Mutations in a helical minibinder against a Bacillota nucleotidyltransferase domain

The site on this nucleotidyltransferase domain-containing protein from Bacillota posed a mixed chemical problem. Exposed phenylalanines lay close to several aspartates and an arginine-bearing loop, so a binder had to cover a nonpolar patch while accommodating the charges around it. All structures and outcomes here were computed predictions, with no experimental check.

Target sequence: MADSQVQLADYYAKKYPYTFTRGLLKQKRNPSQRFQLAWGLARTLSSILKDQFGATKVVVFGSLINADRFTERSDIDLAVWGIPDDKFFAAVGVITGLNADFKIDLVDVSSCRNSLRQSIEKEGIEI

Starting design: SDEALRRLIRQFERAERAFLRLVRRVLERAEEGGEEEAEREIDRLMRRFEKFQREYVREFARFLDQ

Predicted complex (target, then binder):
């Protein structure tokens, strides 16, 4: 029975939610389109973090908040609450593997600096 | 199988690169006088990564026993 192709298909179906349109990300894009794609990805990542890894709250912060500051080199910065310690890097591995066009930074708010937490709480956008 | 093992190895490699990046981001955001807070954040990241590493080693060993 199962060969490597069946195991790969099972891996996609169970370990990674549906990938968004990978082929569309290969098109050359202007900055506004990249900003929109980054927000779409961030919303998908929030769903994964909540549904599969126990996140209770996810907040976008950093340059993605403001289109004028978001560049081709900008990270997608996500703050997260509620992921158990033993699942944190499993979550990181999954979310950073979904789209090679964007670097994803994940901050656990319970353990970050107070000044960063305050900035996230004041300026972040919950998703 | 070979594909399942490759997936496991790639997941570990992604998590390891991300760990180093997260440590770098903590250091980049650290303010003067906040070195102890940065060290505690890095310590927490290290402990979480060590737990992930132990799970990876166990999963890898299961593949070798098959």
């Amino acid at each position: 029975m199962a060969d490597s192709q069946v195991q790969l298909a099972d891996y996609y179906a169970k370990k990674y939610p549906y990938t968004f349109t990978r082929g569309l990300l290969k098109q050359k894009r202007n900055p506004s389109q990249r900003f929109q794609l980054a927000w779409g990805l961030a919303r998908t990542l929030s769903s994964i973090l909540k549904d599969q890894f126990g996140a209770t709250k996810v907040v976008v912060f950093g340059s993605l908040i403001n289109a004028d500051r978001f560049t081709e080199r900008s990270d997608i910065d996500l703050a997260v609450w509620g992921i158990p310690d033993d699942k944190f890097f499993a979550a990181v591995g999954v979310i950073t593997g979904l789209n090679a066009d964007f670097k994803i930074d994940l901050v656990d708010v319970s353990s970050c600096r107070n000044s960063l937490r305050q900035s996230i709480e004041k300026e972040g956008i919950e998703i | 199988s070979d594909e399942a093992l490759r997936r496991l190895i790639r997941q570990f490699e992604r998590a390891e690169r991300a760990f180093l990046r997260l440590v770098r981001r903590v250091l980049e955001r650290a303010e003067e006088g906040g070195e102890e807070e940065a060290e505690r954040e890095i310590d927490r990241l290290m402990r979480r990564f060590e737990k992930f590493q132990r799970e990876y080693v166990r999963e890898f060993a299961r593949f070798l026993d098959q």

The 66-residue binder presented two helices to the site. Each mutant was made from the best design so far, initially the starting design, and compared with it. Mutations always refer to the binder.

Mutant 1. Arg21Lys changed a first-helix residue that hydrogen-bonded to the backbone of target Ile104. The mutant was predicted to bind far less tightly than the starting design, and no reliable binding geometry emerged. Lysine kept the charge, so the reach or hydrogen-bonding pattern of arginine probably mattered.

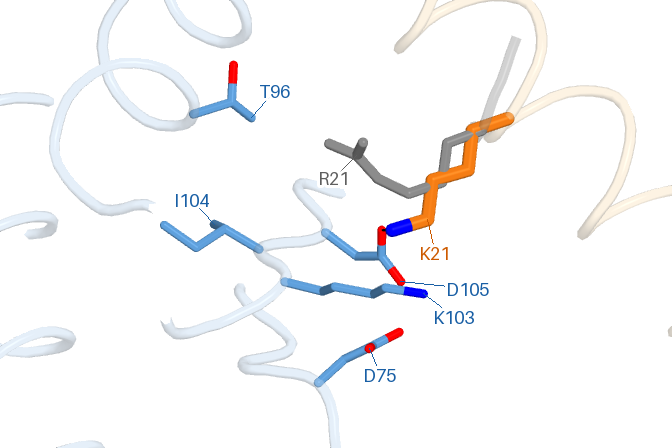
Arg21Lys near target Asp75, Ile104 and Asp105, with the old side chain gray, the new one orange and target residues blue. Only one of the repeated predictions is pictured each time, with dashes for its possible hydrogen bonds; only those that persist from model to model count as bonds in the text.

Mutant 2. Ala18Ile enlarged a first-helix residue that only grazed target Val92. In terms of predicted binding, this was a large step backward, and the binder could not be placed with confidence. Isoleucine branches next to the backbone, and that shape may have fitted poorly here.

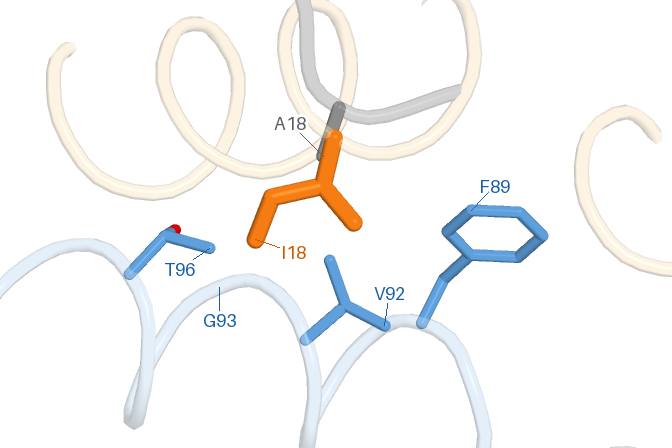
Ala18Ile, overlaid on the earlier pose, with target Phe89, Val92, Gly93 and Thr96.

Mutant 3. Arg7Gln/Phe12Tyr altered two first-helix residues: Arg7 brushed the target's Gln7, and Phe12 had no stable target contact. The pair made predicted binding essentially no different and was not kept. Neither new residue engaged the target steadily, although the pose shifted and binder Lys51 gained a salt bridge to target Asp85.

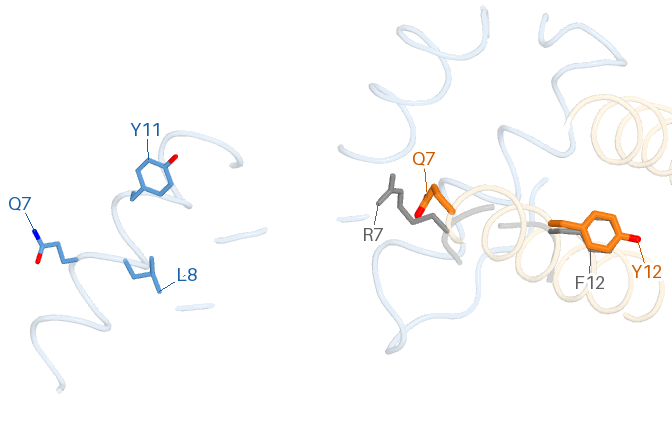
Arg7Gln/Phe12Tyr with target Gln7, Leu8 and Tyr11.

Mutant 4. Arg7Phe/Glu37Tyr replaced the same peripheral arginine and a second-helix glutamate that rested against target Arg113. The complex was predicted to be far weaker than that of the starting design, with no dependable pose. Losing a negative charge beside Arg113 may have hurt, but the two mutations were not separated.

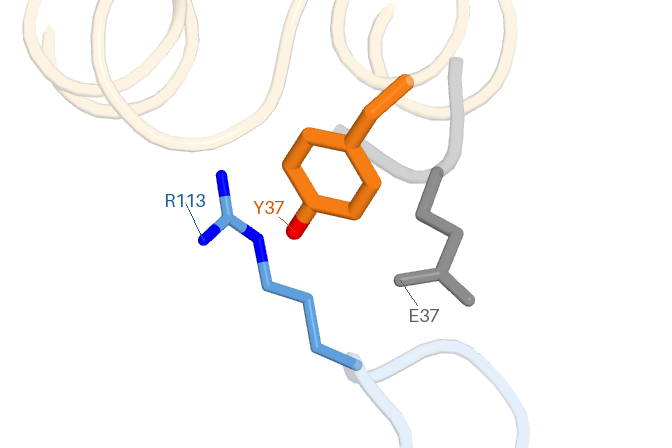
Glu37Tyr beside target Arg113.

Mutant 5. Phe49Trp enlarged a second-helix ring that lay against target Phe89. For predicted binding, this was a major setback, and the arrangement of the chains was uncertain. Several binder side chains surrounded Phe89, perhaps leaving too little room for an indole.

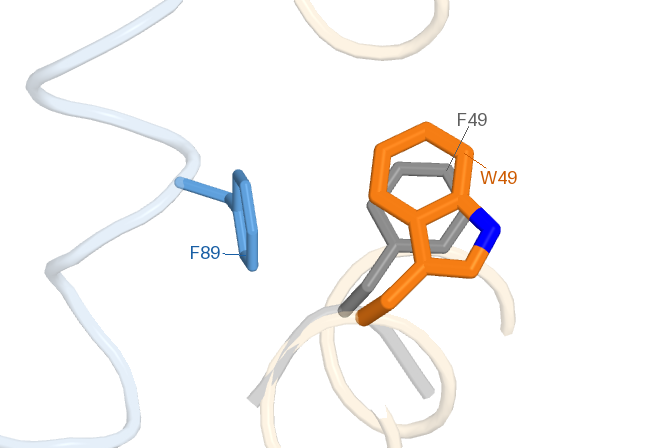
Phe49Trp beside target Phe89.

Mutant 6. Leu45Ile changed another second-helix contact of target Phe89. It made predicted binding much weaker and left no well-defined complex. The two residues are alike in size and hydrophobicity, which pointed to leucine's shape or its stronger preference for helices.

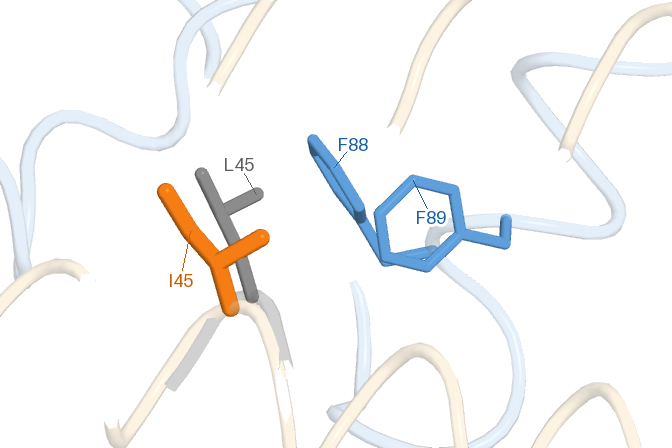
Leu45Ile with target Phe88 and Phe89.

Mutant 7. Glu31Gln/Leu45Phe neutralized a first-helix glutamate that formed a salt bridge with target Arg113, and again replaced the leucine against target Phe89. The mutant was expected to bind far less tightly, and its placement was unreliable. Either the lost charge or the bulkier ring could have been responsible.

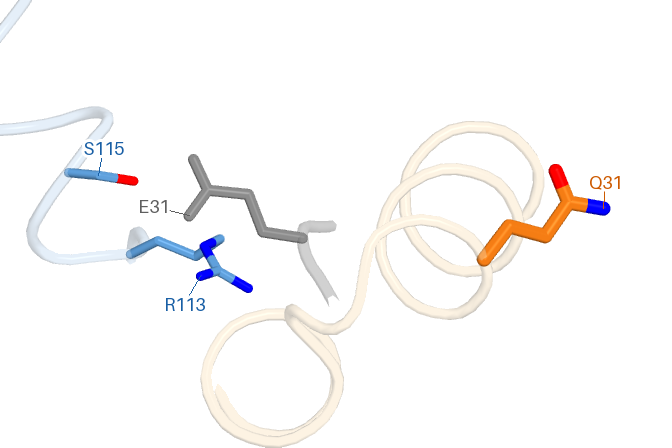
Glu31Gln, overlaid on the earlier pose, with target Arg113 and Ser115.

Mutant 8. Arg21Glu reversed the charge of the residue bonded to the backbone of target Ile104. In predicted binding it was a step backward, again without a trustworthy pose. Glutamate could not donate that hydrogen bond and may have been repelled by target Asp105. Charge alone was not the explanation, since lysine had fared even worse.

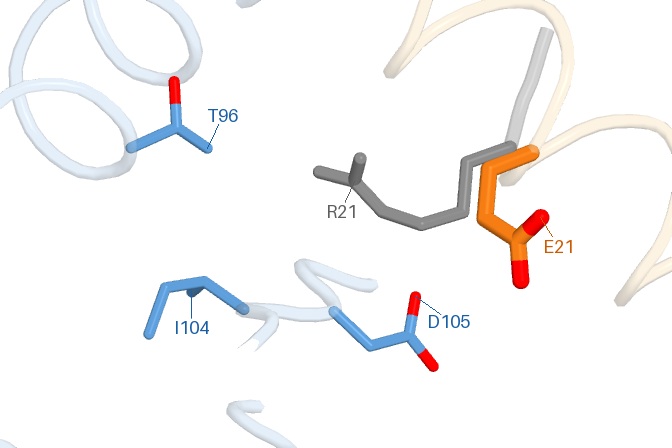
Arg21Glu with target Thr96, Ile104 and Asp105.

Mutant 9. Phe19Asn/Arg21Met replaced both a first-helix ring touching target Phe89 and the arginine bonded to target Ile104. Together they made predicted binding much weaker, and no convincing complex formed. The pair removed an aromatic contact and a hydrogen-bond donor at once, so neither loss could be singled out.

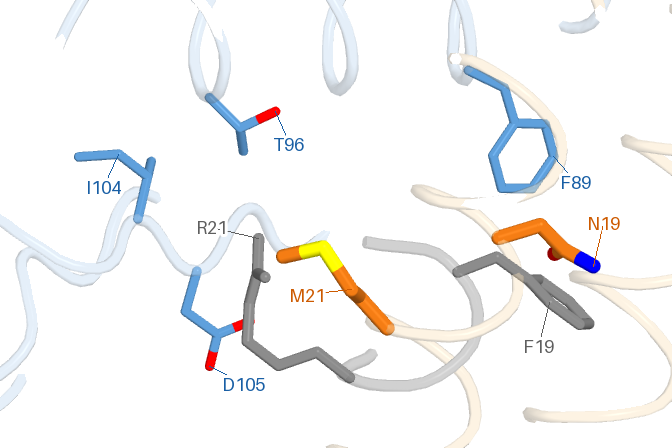
Phe19Asn/Arg21Met with target Phe89, Thr96, Ile104 and Asp105.

Mutant 10. Glu41Ile replaced a second-helix glutamate that lay against target Cys112 and Arg113 and hydrogen-bonded to the Arg113 backbone. The mutant was predicted to bind more tightly and became the best design so far. Ile41 covered target Ser111, Cys112 and Arg113, suggesting that this loop suited nonpolar packing better than a partly buried carboxylate. Binder Arg14 gained contact with target Gly93 and Thr96, and binder Ala15 with target Phe89. The gain came even though binder Arg21 lost its bond to Ile104 and binder Arg25 its salt bridges to target Asp75 and Asp77.

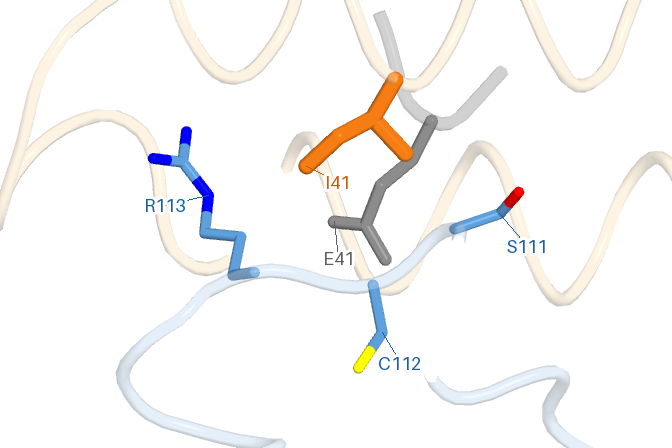
Glu41Ile with target Ser111, Cys112 and Arg113.

Mutant 11. Lys51Leu, added to the Glu41Ile design, changed a second-helix lysine that leaned on target Asp86. In terms of predicted binding, it was a large improvement, and it was carried forward. Leu51 touched both Asp85 and Asp86 of the target. Binder Glu31 gained a salt bridge to target Arg113 and a hydrogen bond to Ser115, and binder Arg44 bonded to target Ser110, while binder Arg48 lost a hydrogen bond to target Ser111. Leucine may have steadied the helix or packed more snugly, but the contacts did not fully explain so large a gain beside two acids.

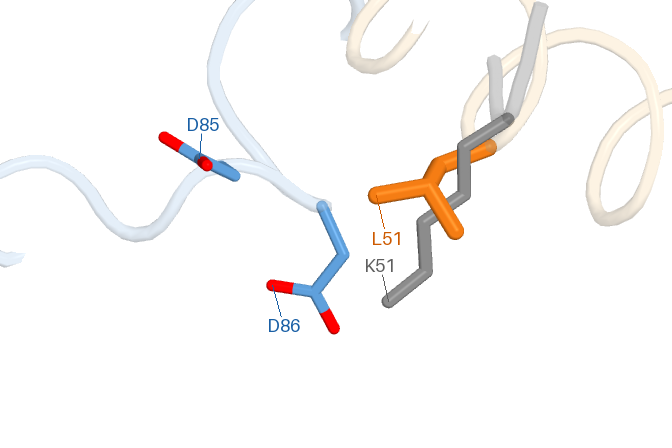
Lys51Leu with target Asp85 and Asp86.

Mutant 12. Leu45Pro, made in the Glu41Ile/Lys51Leu design, replaced the leucine against target Phe89. It made predicted binding much weaker. Pro45 touched target Ser111 instead, and binder Leu22 also lost contact with Phe89. Binder Val26 and Arg29 lost backbone hydrogen bonds to target Arg113, and Arg29 sat close to that like charge. Proline probably distorted the helix, adding to the sensitivity already seen at this position.

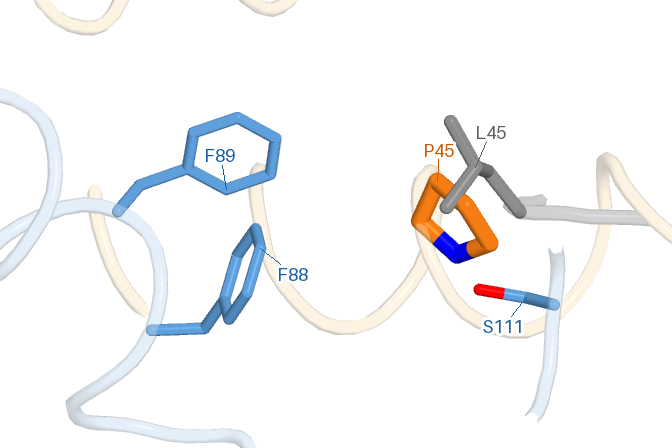
Leu45Pro with target Phe88, Phe89 and Ser111.

Mutant 13. Phe52Val shrank a second-helix residue that covered target Phe89 and Ala90. The mutant was predicted to bind far less tightly than the best design so far, and its position on the target was unresolved. Valine was probably too short to span the same nonpolar surface.

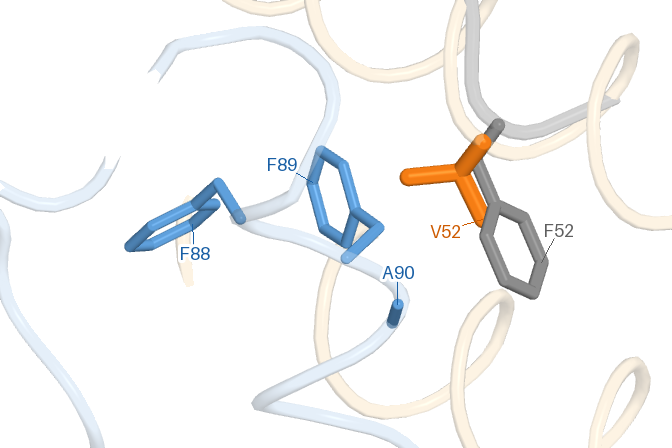
Phe52Val, overlaid on the earlier pose, with target Phe88, Phe89 and Ala90.

Mutant 14. Arg48Glu changed a second-helix residue that lay along target Phe88 and Phe89 and formed salt bridges with Asp85 and Asp108. For predicted binding, this was a large step backward, with no credible docking. A carboxylate between two aspartates would be expected to turn attraction into repulsion.

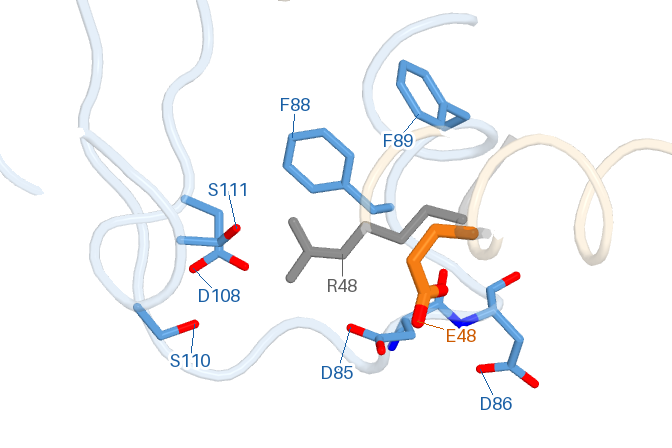
Arg48Glu, overlaid on the earlier pose, with target Asp85, Phe88, Phe89 and Asp108.

Mutant 15. Gln11Glu/Val26Leu altered two first-helix residues. Gln11 touched target Gly93 and hydrogen-bonded to the backbone of Ala90, while the backbone of Val26 bonded to target Arg113. The pair made predicted binding much weaker and left the pose uncertain. Glutamate lacks glutamine's side-chain donor, and leucine may have disturbed local packing, but neither was tested alone.

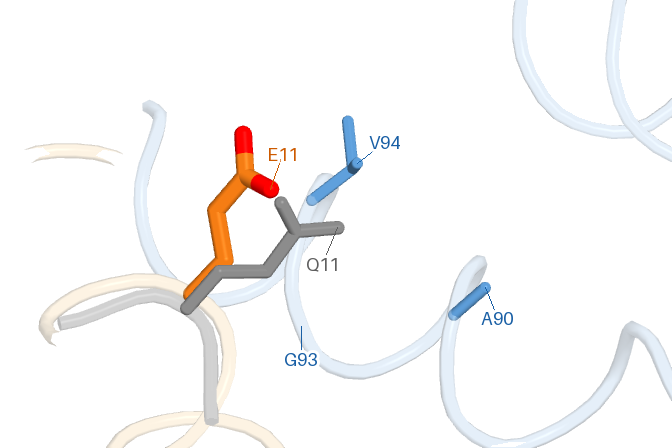
Gln11Glu, overlaid on the earlier pose, with target Ala90, Gly93 and Val94.

Mutant 16. Arg29Asn shortened a first-helix residue that rested on target Arg113 and bonded to it through its backbone. The mutant was predicted to bind about as tightly as the best design so far and was not kept. Asn29 hardly reached Arg113, so the old contact may have added little, or its loss was offset by removing a like charge.

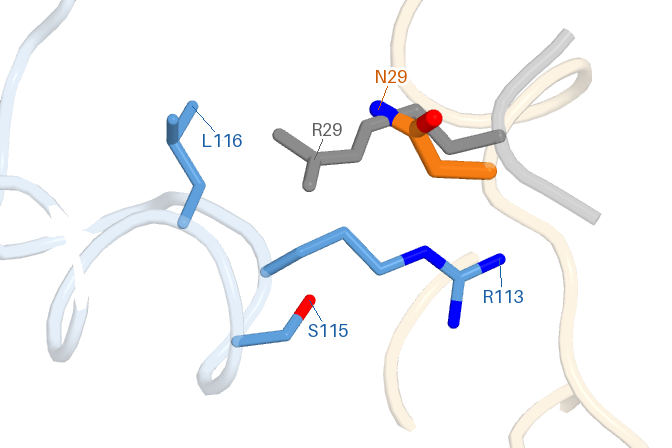
Arg29Asn with target Arg113, Ser115 and Leu116.

Mutant 17. Ala15His/Glu31Gln changed a first-helix alanine against target Phe89 and the glutamate paired with target Arg113 and Ser115. In predicted binding, this was a severe setback, and no pose could be trusted. Histidine may have crowded the target helix. Glu31Gln had also been part of mutant 7, but its own effect remained unknown.

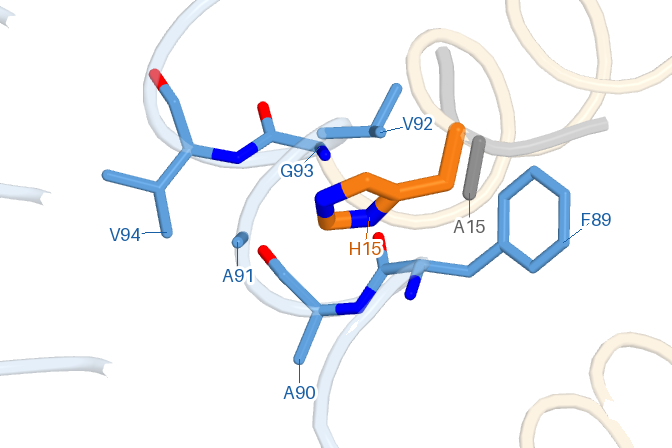
Ala15His, overlaid on the earlier pose, with target Phe89, Ala90, Val92 and Gly93.

Mutant 18. Ala18His/Arg48Lys replaced the alanine that skimmed target Phe89 and Val92, and the arginine that touched target Phe88 and Phe89 and bridged Asp85 and Asp108. The pair made predicted binding stronger and was carried forward. His18 reached target Val92, Asp105 and Leu106 and hydrogen-bonded to the Leu106 backbone, which isoleucine's side chain could not have done. Lys48 kept both salt bridges and the Phe89 contact but left Phe88. Binder Leu45 gained contact with target Ser111, while binder Arg29 lost its contacts with target Arg113 and binder Glu31 its salt bridge there. The new histidine contacts were a plausible source of the gain, but neither mutation was isolated.

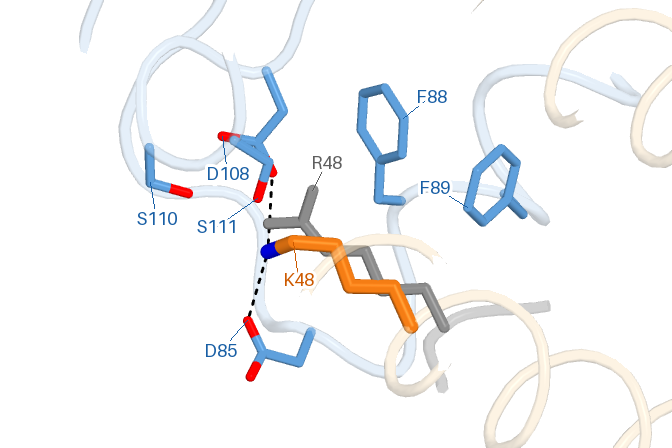
Arg48Lys with target Asp85, Phe88, Phe89 and Asp108.

Mutant 19. Gln11Asn/Asp65Ala shortened the glutamine against target Gly93 and removed a second-helix charge with no lasting target contact. The mutant was predicted to bind about as tightly as the best design so far and was not kept. Asn11 still touched Gly93, although binder Arg14 no longer packed there, and Ala65 made no steady contact. The interface apparently tolerated these small changes at its edge.

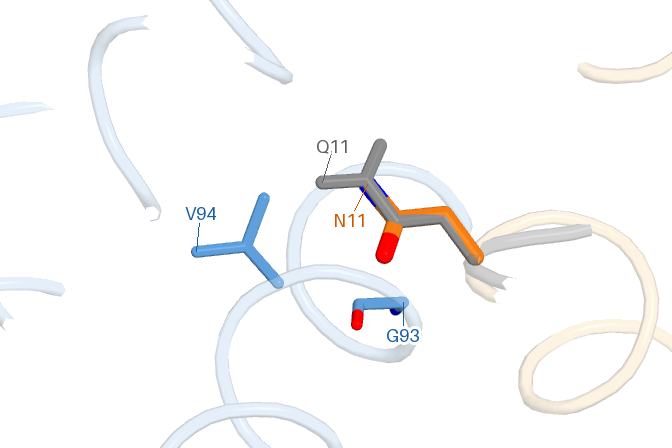
Gln11Asn, with the earlier binder overlaid on the new pose, beside target Gly93 and Val94.

The best design overall was mutant 18, which carried Ala18His/Glu41Ile/Arg48Lys/Lys51Leu. It had a confidently modelled interface and was predicted to bind far more tightly than the starting design.

Final design: SDEALRRLIRQFERAERHFLRLVRRVLERAEEGGEEEAERIIDRLMRKFELFQREYVREFARFLDQ

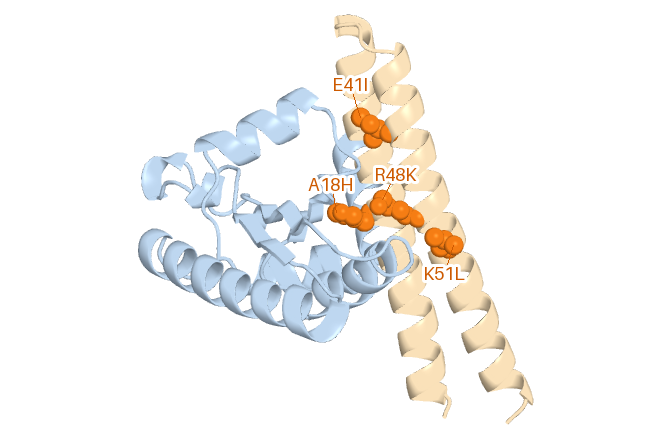
The final complex, with the target pale blue, the binder pale orange and the side chains that differ from the start as orange spheres.

The predictions favored a close-fitting nonpolar enclosure for target Phe89, built from binder Ala15, Phe19, Leu22, Phe49 and Phe52. They disfavored enlarging Phe49 or shrinking Phe52. Leucine was preferred at binder position 45 over isoleucine or proline, although in the final design it lay against target Ser111.

At the target's aspartates, the preferred chemistry depended on position. Binder position 48 called for a positive side chain, arginine or lysine, between Asp85 and Asp108, whereas leucine was favored over lysine at position 51, beside Asp85 and Asp86. Arginine outperformed the alternatives tried at position 21 and finally paired with target Asp75, while binder Arg25 paired with target Asp105. Glutamate was disfavored at both 21 and 48.

Elsewhere, the predictions favored isoleucine at binder position 41 against the target loop from Ser111 to Arg113, with binder Glu37 supplying a countercharge to Arg113. At position 18 they disfavored isoleucine and supported a histidine bonded to the backbone of target Leu106, though only in combination with Lys48. Binder positions 7, 12, 29 and 65 tolerated some changes without predicted benefit, whereas even conservative replacements at 21, 45 and 49 were best avoided.